# Design review: a minibinder against the RQC P-site tRNA stabilizing factor

## The starting design and how it sits

The starting design is a 94-residue minibinder that lays its third and fourth helices against the RQC P-site tRNA stabilizing factor from Deferribacterales. All structures and binding outcomes here are computed predictions, with no measurements behind them.

Target sequence: MRIDKLLKVLMLIKRRTVANEMADEGFVLLNGRSAKPSTKVKAGDLIELDMWNYYKKLEIVEIPLKGSVPKKDVDKYVNVLEYRTKE

Starting binder: QVDVLEVIKKLGLDKDKELLKAYLSLENNKTNKINEKAVSIVVRVMSKQMKKYGGSKENMKGFFNLLDSDDINDIKKAMQIFASGMEEALKKLQ

Predicted complex (target, then binder):
Amino acid sequence: MRIDKLLKVLMLIKRRTVANEMADEGFVLLNGRSAKPSTKVKAGDLIELDMWNYYKKLEIVEIPLKGSVPKKDVDKYVNVLEYRTKE
Amino acid sequence: QVDVLEVIKKLGLDKDKELLKAYLSLENNKTNKINEKAVSIVVRVMSKQMKKYGGSKENMKGFFNLLDSDDINDIKKAMQIFASGMEEALKKLQ
């Protein structure tokens, strides 16, 4: 699954276009390096989102098979390793 | 407060009819029923302009964060961040 799609499917970024442009601009790190929006992700990958109002680091547990995931099920697909609000 | 339309004109972006329509749709929206196509156009075009002219990373983070909102006022604020950043960047090219 593309990283920009994963971010949307797991509701980490609400709009696919925003996820795409954020990744293209280097604001999404995959295993410590900036990732292109089209980069495929796998279980065990580490994703960092360094946002204006928060920082989040997560580990992919399992790649979703569906184009959408119920909010209650998101924890099945990722472990949140770090979360810090900046405000 | 920076005039976003004037910045669009200074950048020549008013010649991009799809961008101009998208901007006007969002700026004139008085509801929270957001035109998703307009947001997509604004995100793509404005982020590329911010990158091209060396916009600050902090402004780009704010721009993306606000454009991911369901609140039209946040989307308008994102366009203000764009316009302010572009005016500042254009002054440095003088």

Target residues are always labelled as such; all others belong to the binder. Helix 3 runs along a target helix, with S40, V43, R44, K48 and K51 covering target T17, V18, E21 and E25. From helix 4, F64 lies against the same target helix, while K57, K61, N65 and L66 reach the loops bearing target F27 and W52. The end of helix 4 and the loop after it, L67 through D70, meet the loop of target I13, K14 and R15.

Each trial makes one mutation in the template, meaning the best design so far, and is judged against it.

## The basic loop and the adjoining target helix

Trial 1 makes L67M near the end of helix 4, where the leucine's backbone hydrogen-bonds to target R15. The mutation likely makes a tighter binder than the template, according to the prediction. M67 keeps the backbone bond, K48 gains a salt bridge to target D24, and the backbone of D68 gains a hydrogen bond to target R15. Flexible methionine may let its neighbors settle, though no new contact of its own explains the result. M67 is carried forward.

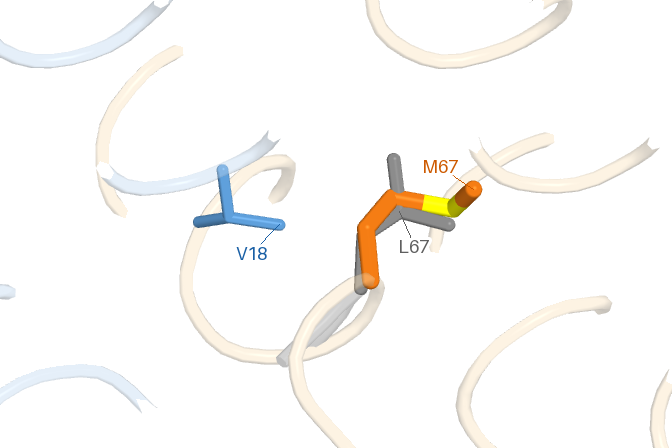
L67M beside target V18, with the old side chain in gray, the new one in orange and the target in blue. Throughout, dashed lines are the polar contacts of just the one model drawn; some don't hold up in repeat predictions, and the text doesn't count them.

Trial 2, E36Y, replaces a helix 3 glutamate that forms a salt bridge with target R15. The predicted verdict is a loss. Tyrosine rests against that arginine, and D70 picks up a salt bridge to it, but these apparently do not make up for a negative charge at position 36.

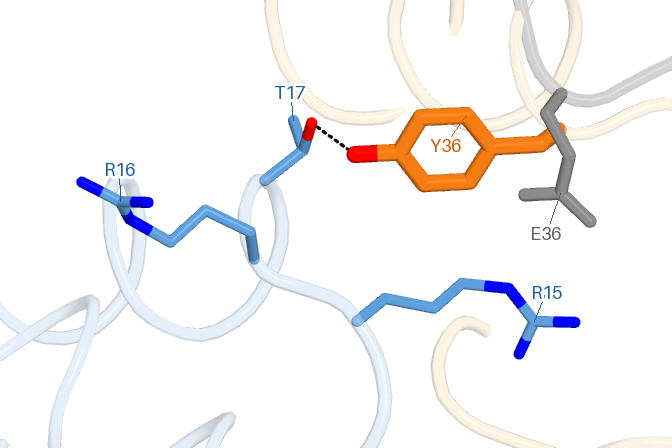
E36Y with target R15, R16 and T17.

Trial 3 makes R44L in helix 3, where arginine lies across target T17 and E21. Modelled association with the target is disfavored relative to the template. Leucine only grazes target E21, which suggests that it is too short for this spot. It also lacks a positive charge to complement the acidic surface.

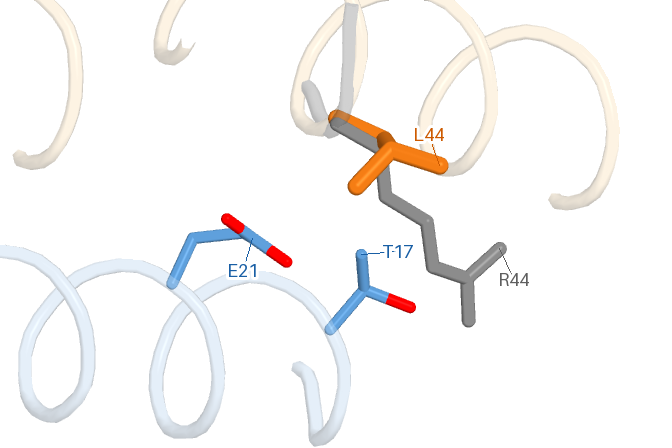
R44L with target T17 and E21.

Trial 4, D70E, lengthens the loop residue that pairs with target K14 in a salt bridge. The binder is expected to be neither tighter nor looser. E70 gives up that bridge and only brushes target R15, so the original pairing probably contributes little. The template keeps D70.

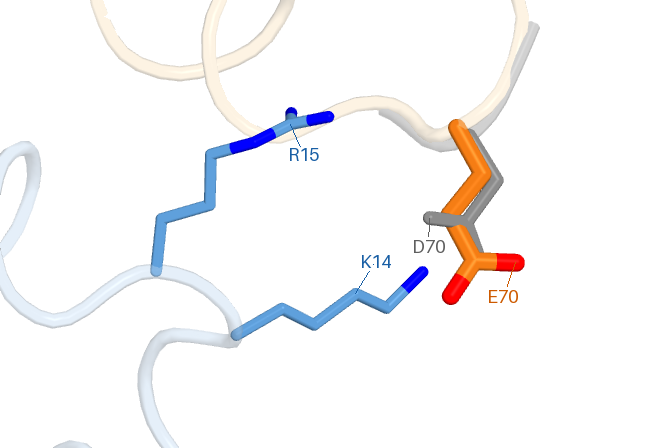
D70E with target K14 and R15.

Trial 5 makes S40L in helix 3, where serine touches target T17 and hydrogen-bonds to it. The computed result is a loss. Leucine still touches the threonine but has no hydroxyl to offer. V43 also loses contact with target V18, although R44 gains a salt bridge to target E21. A small polar residue seems to suit this close approach of the helices.

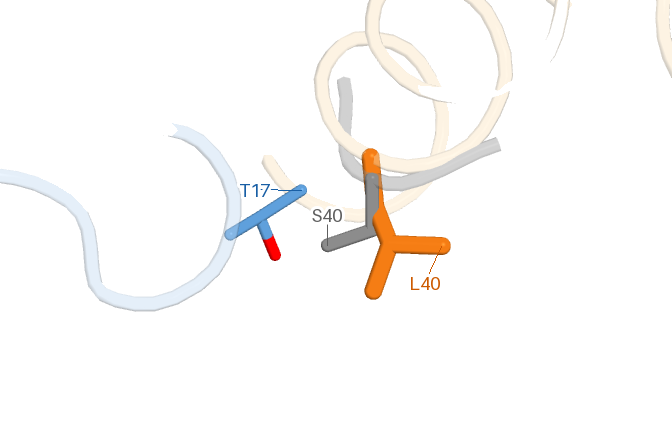
S40L with target T17.

## The surface around target V18, F27 and W52

Trial 6, K57W, changes a helix 4 lysine that leans on target F27. With tryptophan, predicted association is less favorable than for the template. The new ring leans on the same phenylalanine and finds no further partner. The contacts do not explain the drop, but pairing aromatic rings brings no evident benefit here.

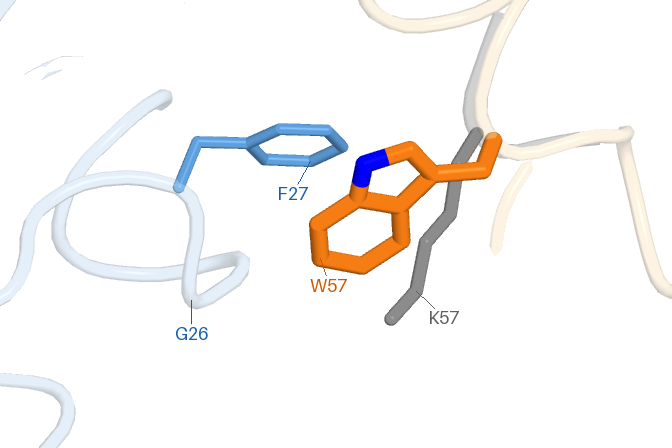
K57W with target G26 and F27.

Trial 7 makes M60L in helix 4, where methionine sits against target E25 and F27. Predicted binding is about as tight as the template's. Leucine keeps both partners, so either hydrophobic side chain appears adequate. K48 loses its salt bridges to target E21 and D24, and L66 leaves target W52, hinting that those contacts are dispensable. M60 stays.

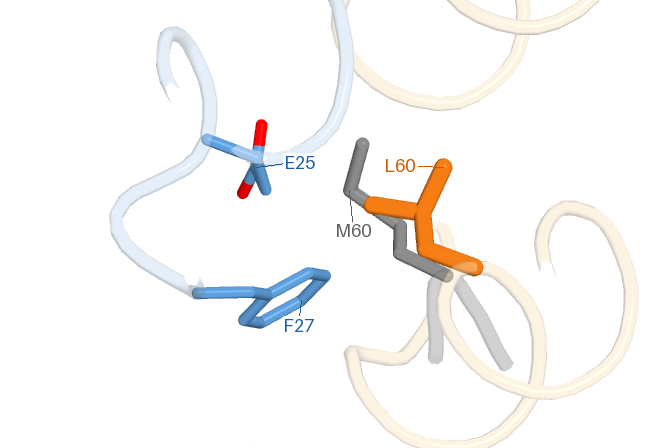
M60L with target E25 and F27.

Trial 8, F64N, replaces the helix 4 ring that spans target V18, E21, M22, E25 and F27. The prediction comes out as a loss. Asparagine touches target M22 and hydrogen-bonds to target E25, leaving the rest of the patch. Helix 3 contacts rearrange too: S47 and K51 engage target E21 in place of R44 and K48, and K51 takes over the bridge to target D24. These contacts probably cannot replace the ring's broad nonpolar cover.

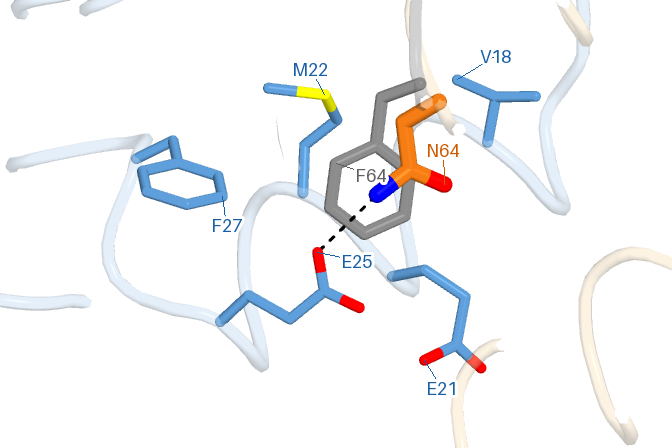
F64N with target V18, E21, M22, E25 and F27.

Trial 9 makes E58P at a helix 4 position that only skims target W52. Association is computed to be disfavored relative to the template. Proline has equally little contact, so the interface offers no explanation. The cost may lie within the binder, since proline lacks the amide hydrogen used in helical hydrogen bonds.

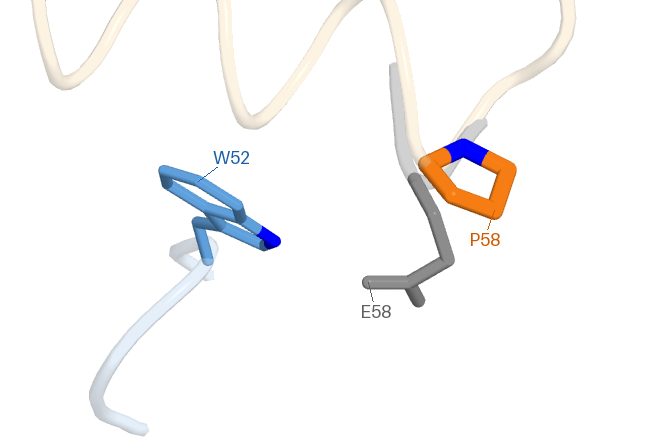
E58P with target W52.

Trial 10, V43L, enlarges a helix 3 residue nestled against target T17, V18 and E21. In the model, this likely makes the binder neither tighter nor looser. Leucine keeps the same partners, while F64 loses touch with target V18. The extra carbon may simply redistribute the packing, and V43 is retained.

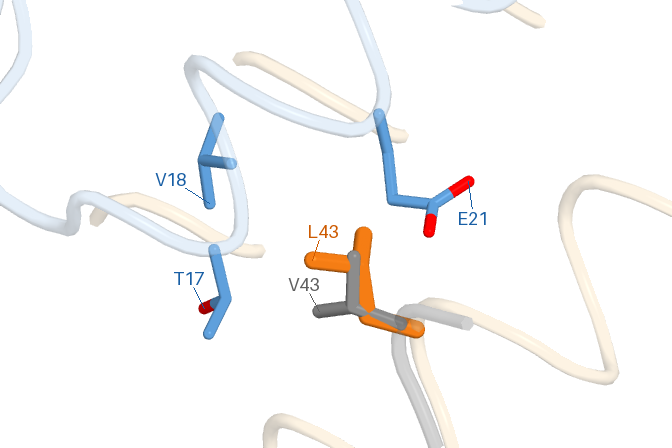
V43L with target T17, V18 and E21.

Trial 11 makes L66F in helix 4, where leucine rests on target W52. The predicted verdict is a gain. Yet F66 makes no consistent contact with the target in this model, and the backbone of D68 loses its added bond to target R15. The contacts do not account for the improvement, and better packing within the binder is only a possibility. F66 joins M67 in the template.

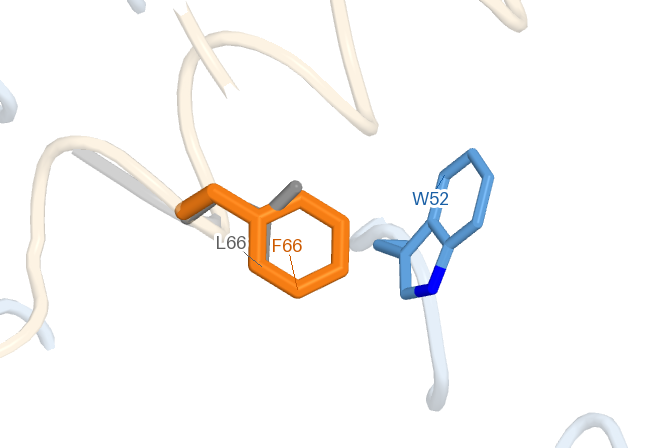
L66F with target W52.

## Helix 4 against the target's loops and helix

Trial 12, D68E, lengthens an aspartate at the end of helix 4 that fits against target I13, K14 and V18 and hydrogen-bonds to the backbone of target K14 and R15. Predicted association is strongly disfavored relative to the template. The variant cannot be placed reliably on the target. Since the charge is unchanged, reach is the likely issue: an extra methylene could carry the carboxylate past the backbone groups that aspartate meets.

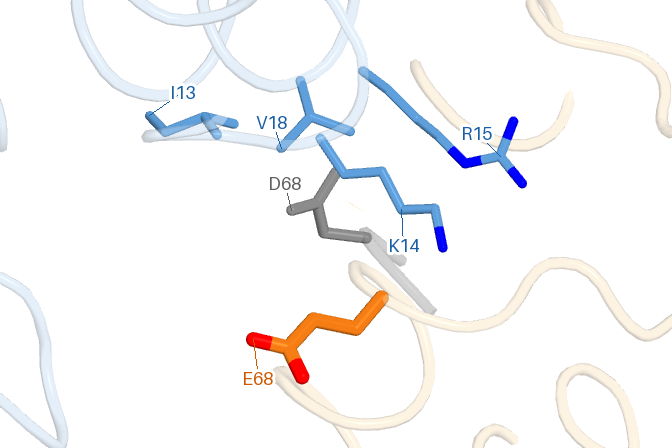
D68E with target I13, K14, R15 and V18.

Trial 13, D68W, puts a large aromatic in place of the same aspartate and its bonds to the target backbone. This is expected to make a far looser binder. Again, no dependable bound arrangement emerges. Tryptophan cannot accept hydrogen bonds as a carboxylate does, and it is probably too bulky to sit against the loop.

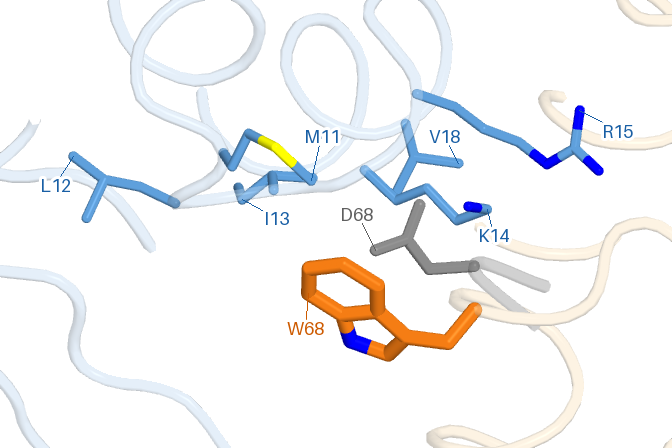
D68W with target M11, L12, I13, K14, R15 and V18.

Trial 14, F64H, puts a smaller, polar ring where phenylalanine covers the patch around target M22. The computed verdict is a large loss. The binder shifts, and histidine instead touches and hydrogen-bonds to target N53. V39 leaves target R15, E36 replaces S40 at target T17, and R44 bridges to target E25 and D24. A ring alone seems insufficient to hold the original position without phenylalanine's size and hydrophobicity.

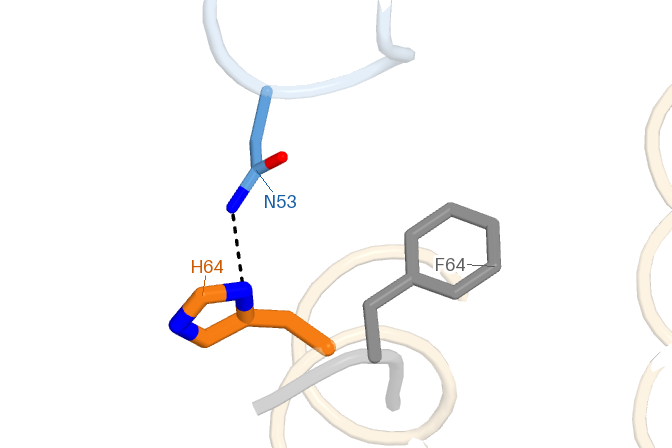
F64H with target N53, the old binder laid onto the new pose.

Trial 15, F64T, tries a short, branched residue in place of the ring lying between target V18 and F27. Modelled association is much less favorable than for the template. No trustworthy placement on the target is found. Threonine presumably leaves most of the patch uncovered, and its branching near the backbone is generally unfavorable in a helix.

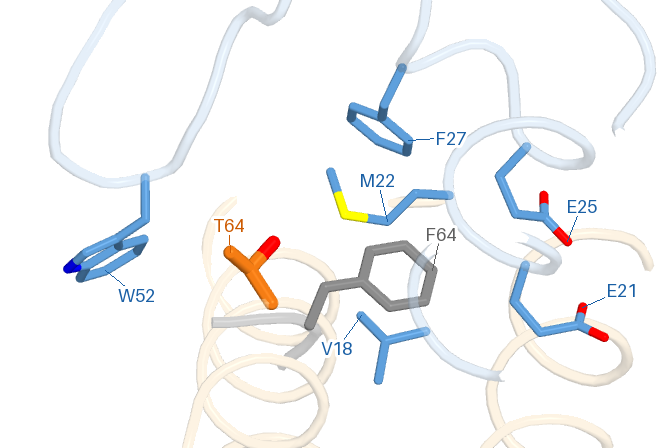
F64T laid onto the earlier design's pose, with target V18, E21, M22, E25, F27 and W52.

Trial 16, D68V, exchanges the aspartate that holds the backbone of target K14 and R15 for a compact hydrophobic residue. The prediction is a much looser binder. Valine touches target V18, and its backbone bonds to target R15, but the side-chain hydrogen bonds are gone. Taken with glutamate and tryptophan, this suggests that the site needs both short reach and hydrogen-bond acceptors.

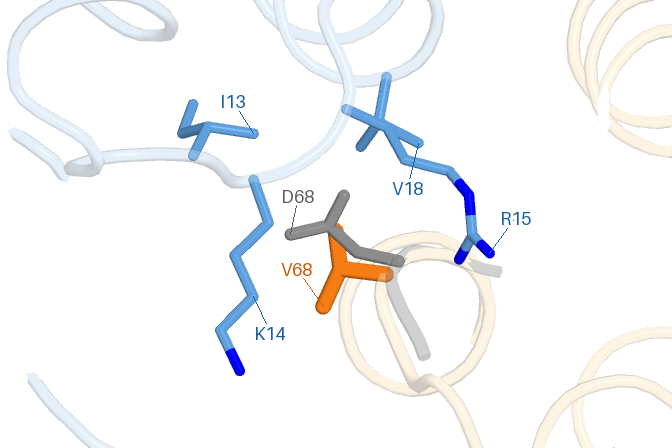
D68V with target I13, K14, R15 and V18.

Trial 17, F64K, places a positive charge where the ring contacts target E21 and E25 along with target V18, M22 and F27. The modelled result is a large loss. The binder moves, leaving lysine just within reach of target N53. S47 meets target F27, M50 meets target W52 and E36 bonds to target T17, while V39, S40 and V43 lose contacts at target R15 or T17. Despite its glutamates, the patch seems to need a broad nonpolar partner, as every substitution tried here suggests.

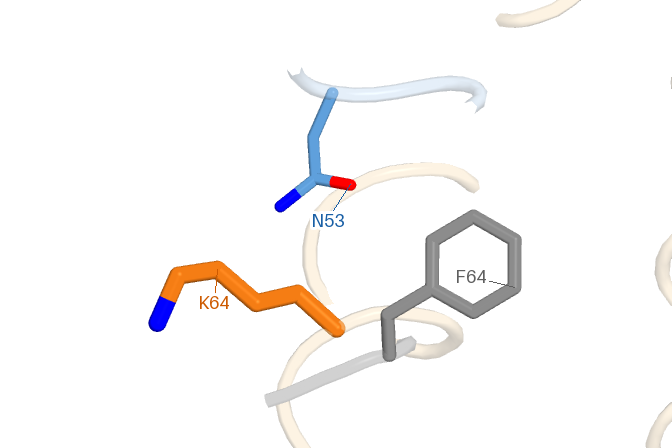
F64K with target N53, the old binder laid onto the new pose.

Trial 18, N65Q, lengthens a helix 4 amide that rests against target W52. Predicted association is favored over the template. Glutamine lies against target M51, W52 and Y54, hydrogen-bonds to the backbone of target W52 and N53, and also bonds to the side chain of target N53. K48 gains a salt bridge to target E25. The added methylene probably brings the amide within reach of the loop. Q65 is carried forward.

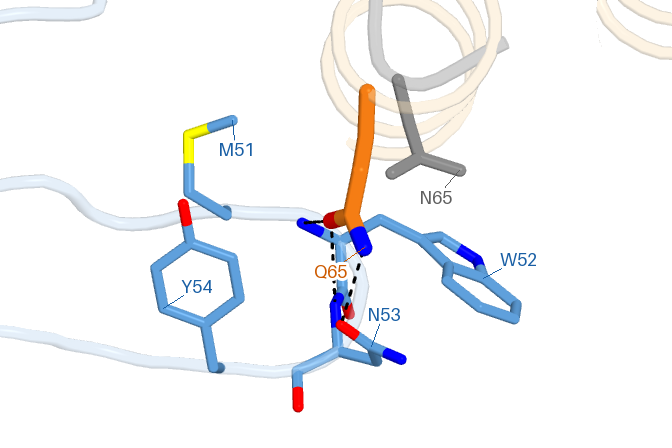
N65Q with target M51, W52, N53 and Y54.

## The whole interface

The best design combines L67M, L66F and N65Q and is predicted to bind far better than the start. Its interface is modelled with confidence, and in this complex F66 does touch target W52.

Final binder: QVDVLEVIKKLGLDKDKELLKAYLSLENNKTNKINEKAVSIVVRVMSKQMKKYGGSKENMKGFFQFMDSDDINDIKKAMQIFASGMEEALKKLQ

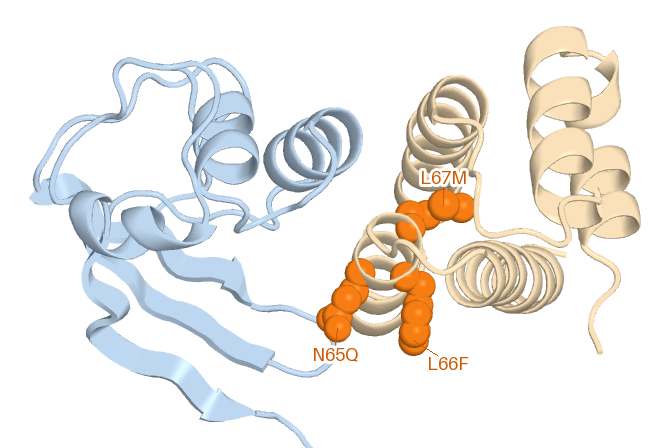
The final complex, with the target in pale blue, the binder in pale orange and the side chains changed by N65Q, L66F and L67M as orange spheres.

Above all, the predictions favor phenylalanine at binder position 64, covering the patch around target V18, M22 and F27, and aspartate at 68, bonding to the backbone of target K14 and R15. They also favor glutamine at 65 to reach the loop around target W52, and, for less clear reasons, phenylalanine at 66 and methionine at 67. On helix 3, they prefer an acid at 36 for target R15, a small hydrogen-bonding residue at 40 for target T17, and arginine at 44 beside target E21.

Positions 43, 60 and 70 tolerate the conservative changes tried. The predictions argue against small, polar or charged replacements at 64, longer or nonpolar ones at 68, tryptophan at 57, proline at 58, and hydrophobic bulk in place of the polar residues at 36, 40 and 44.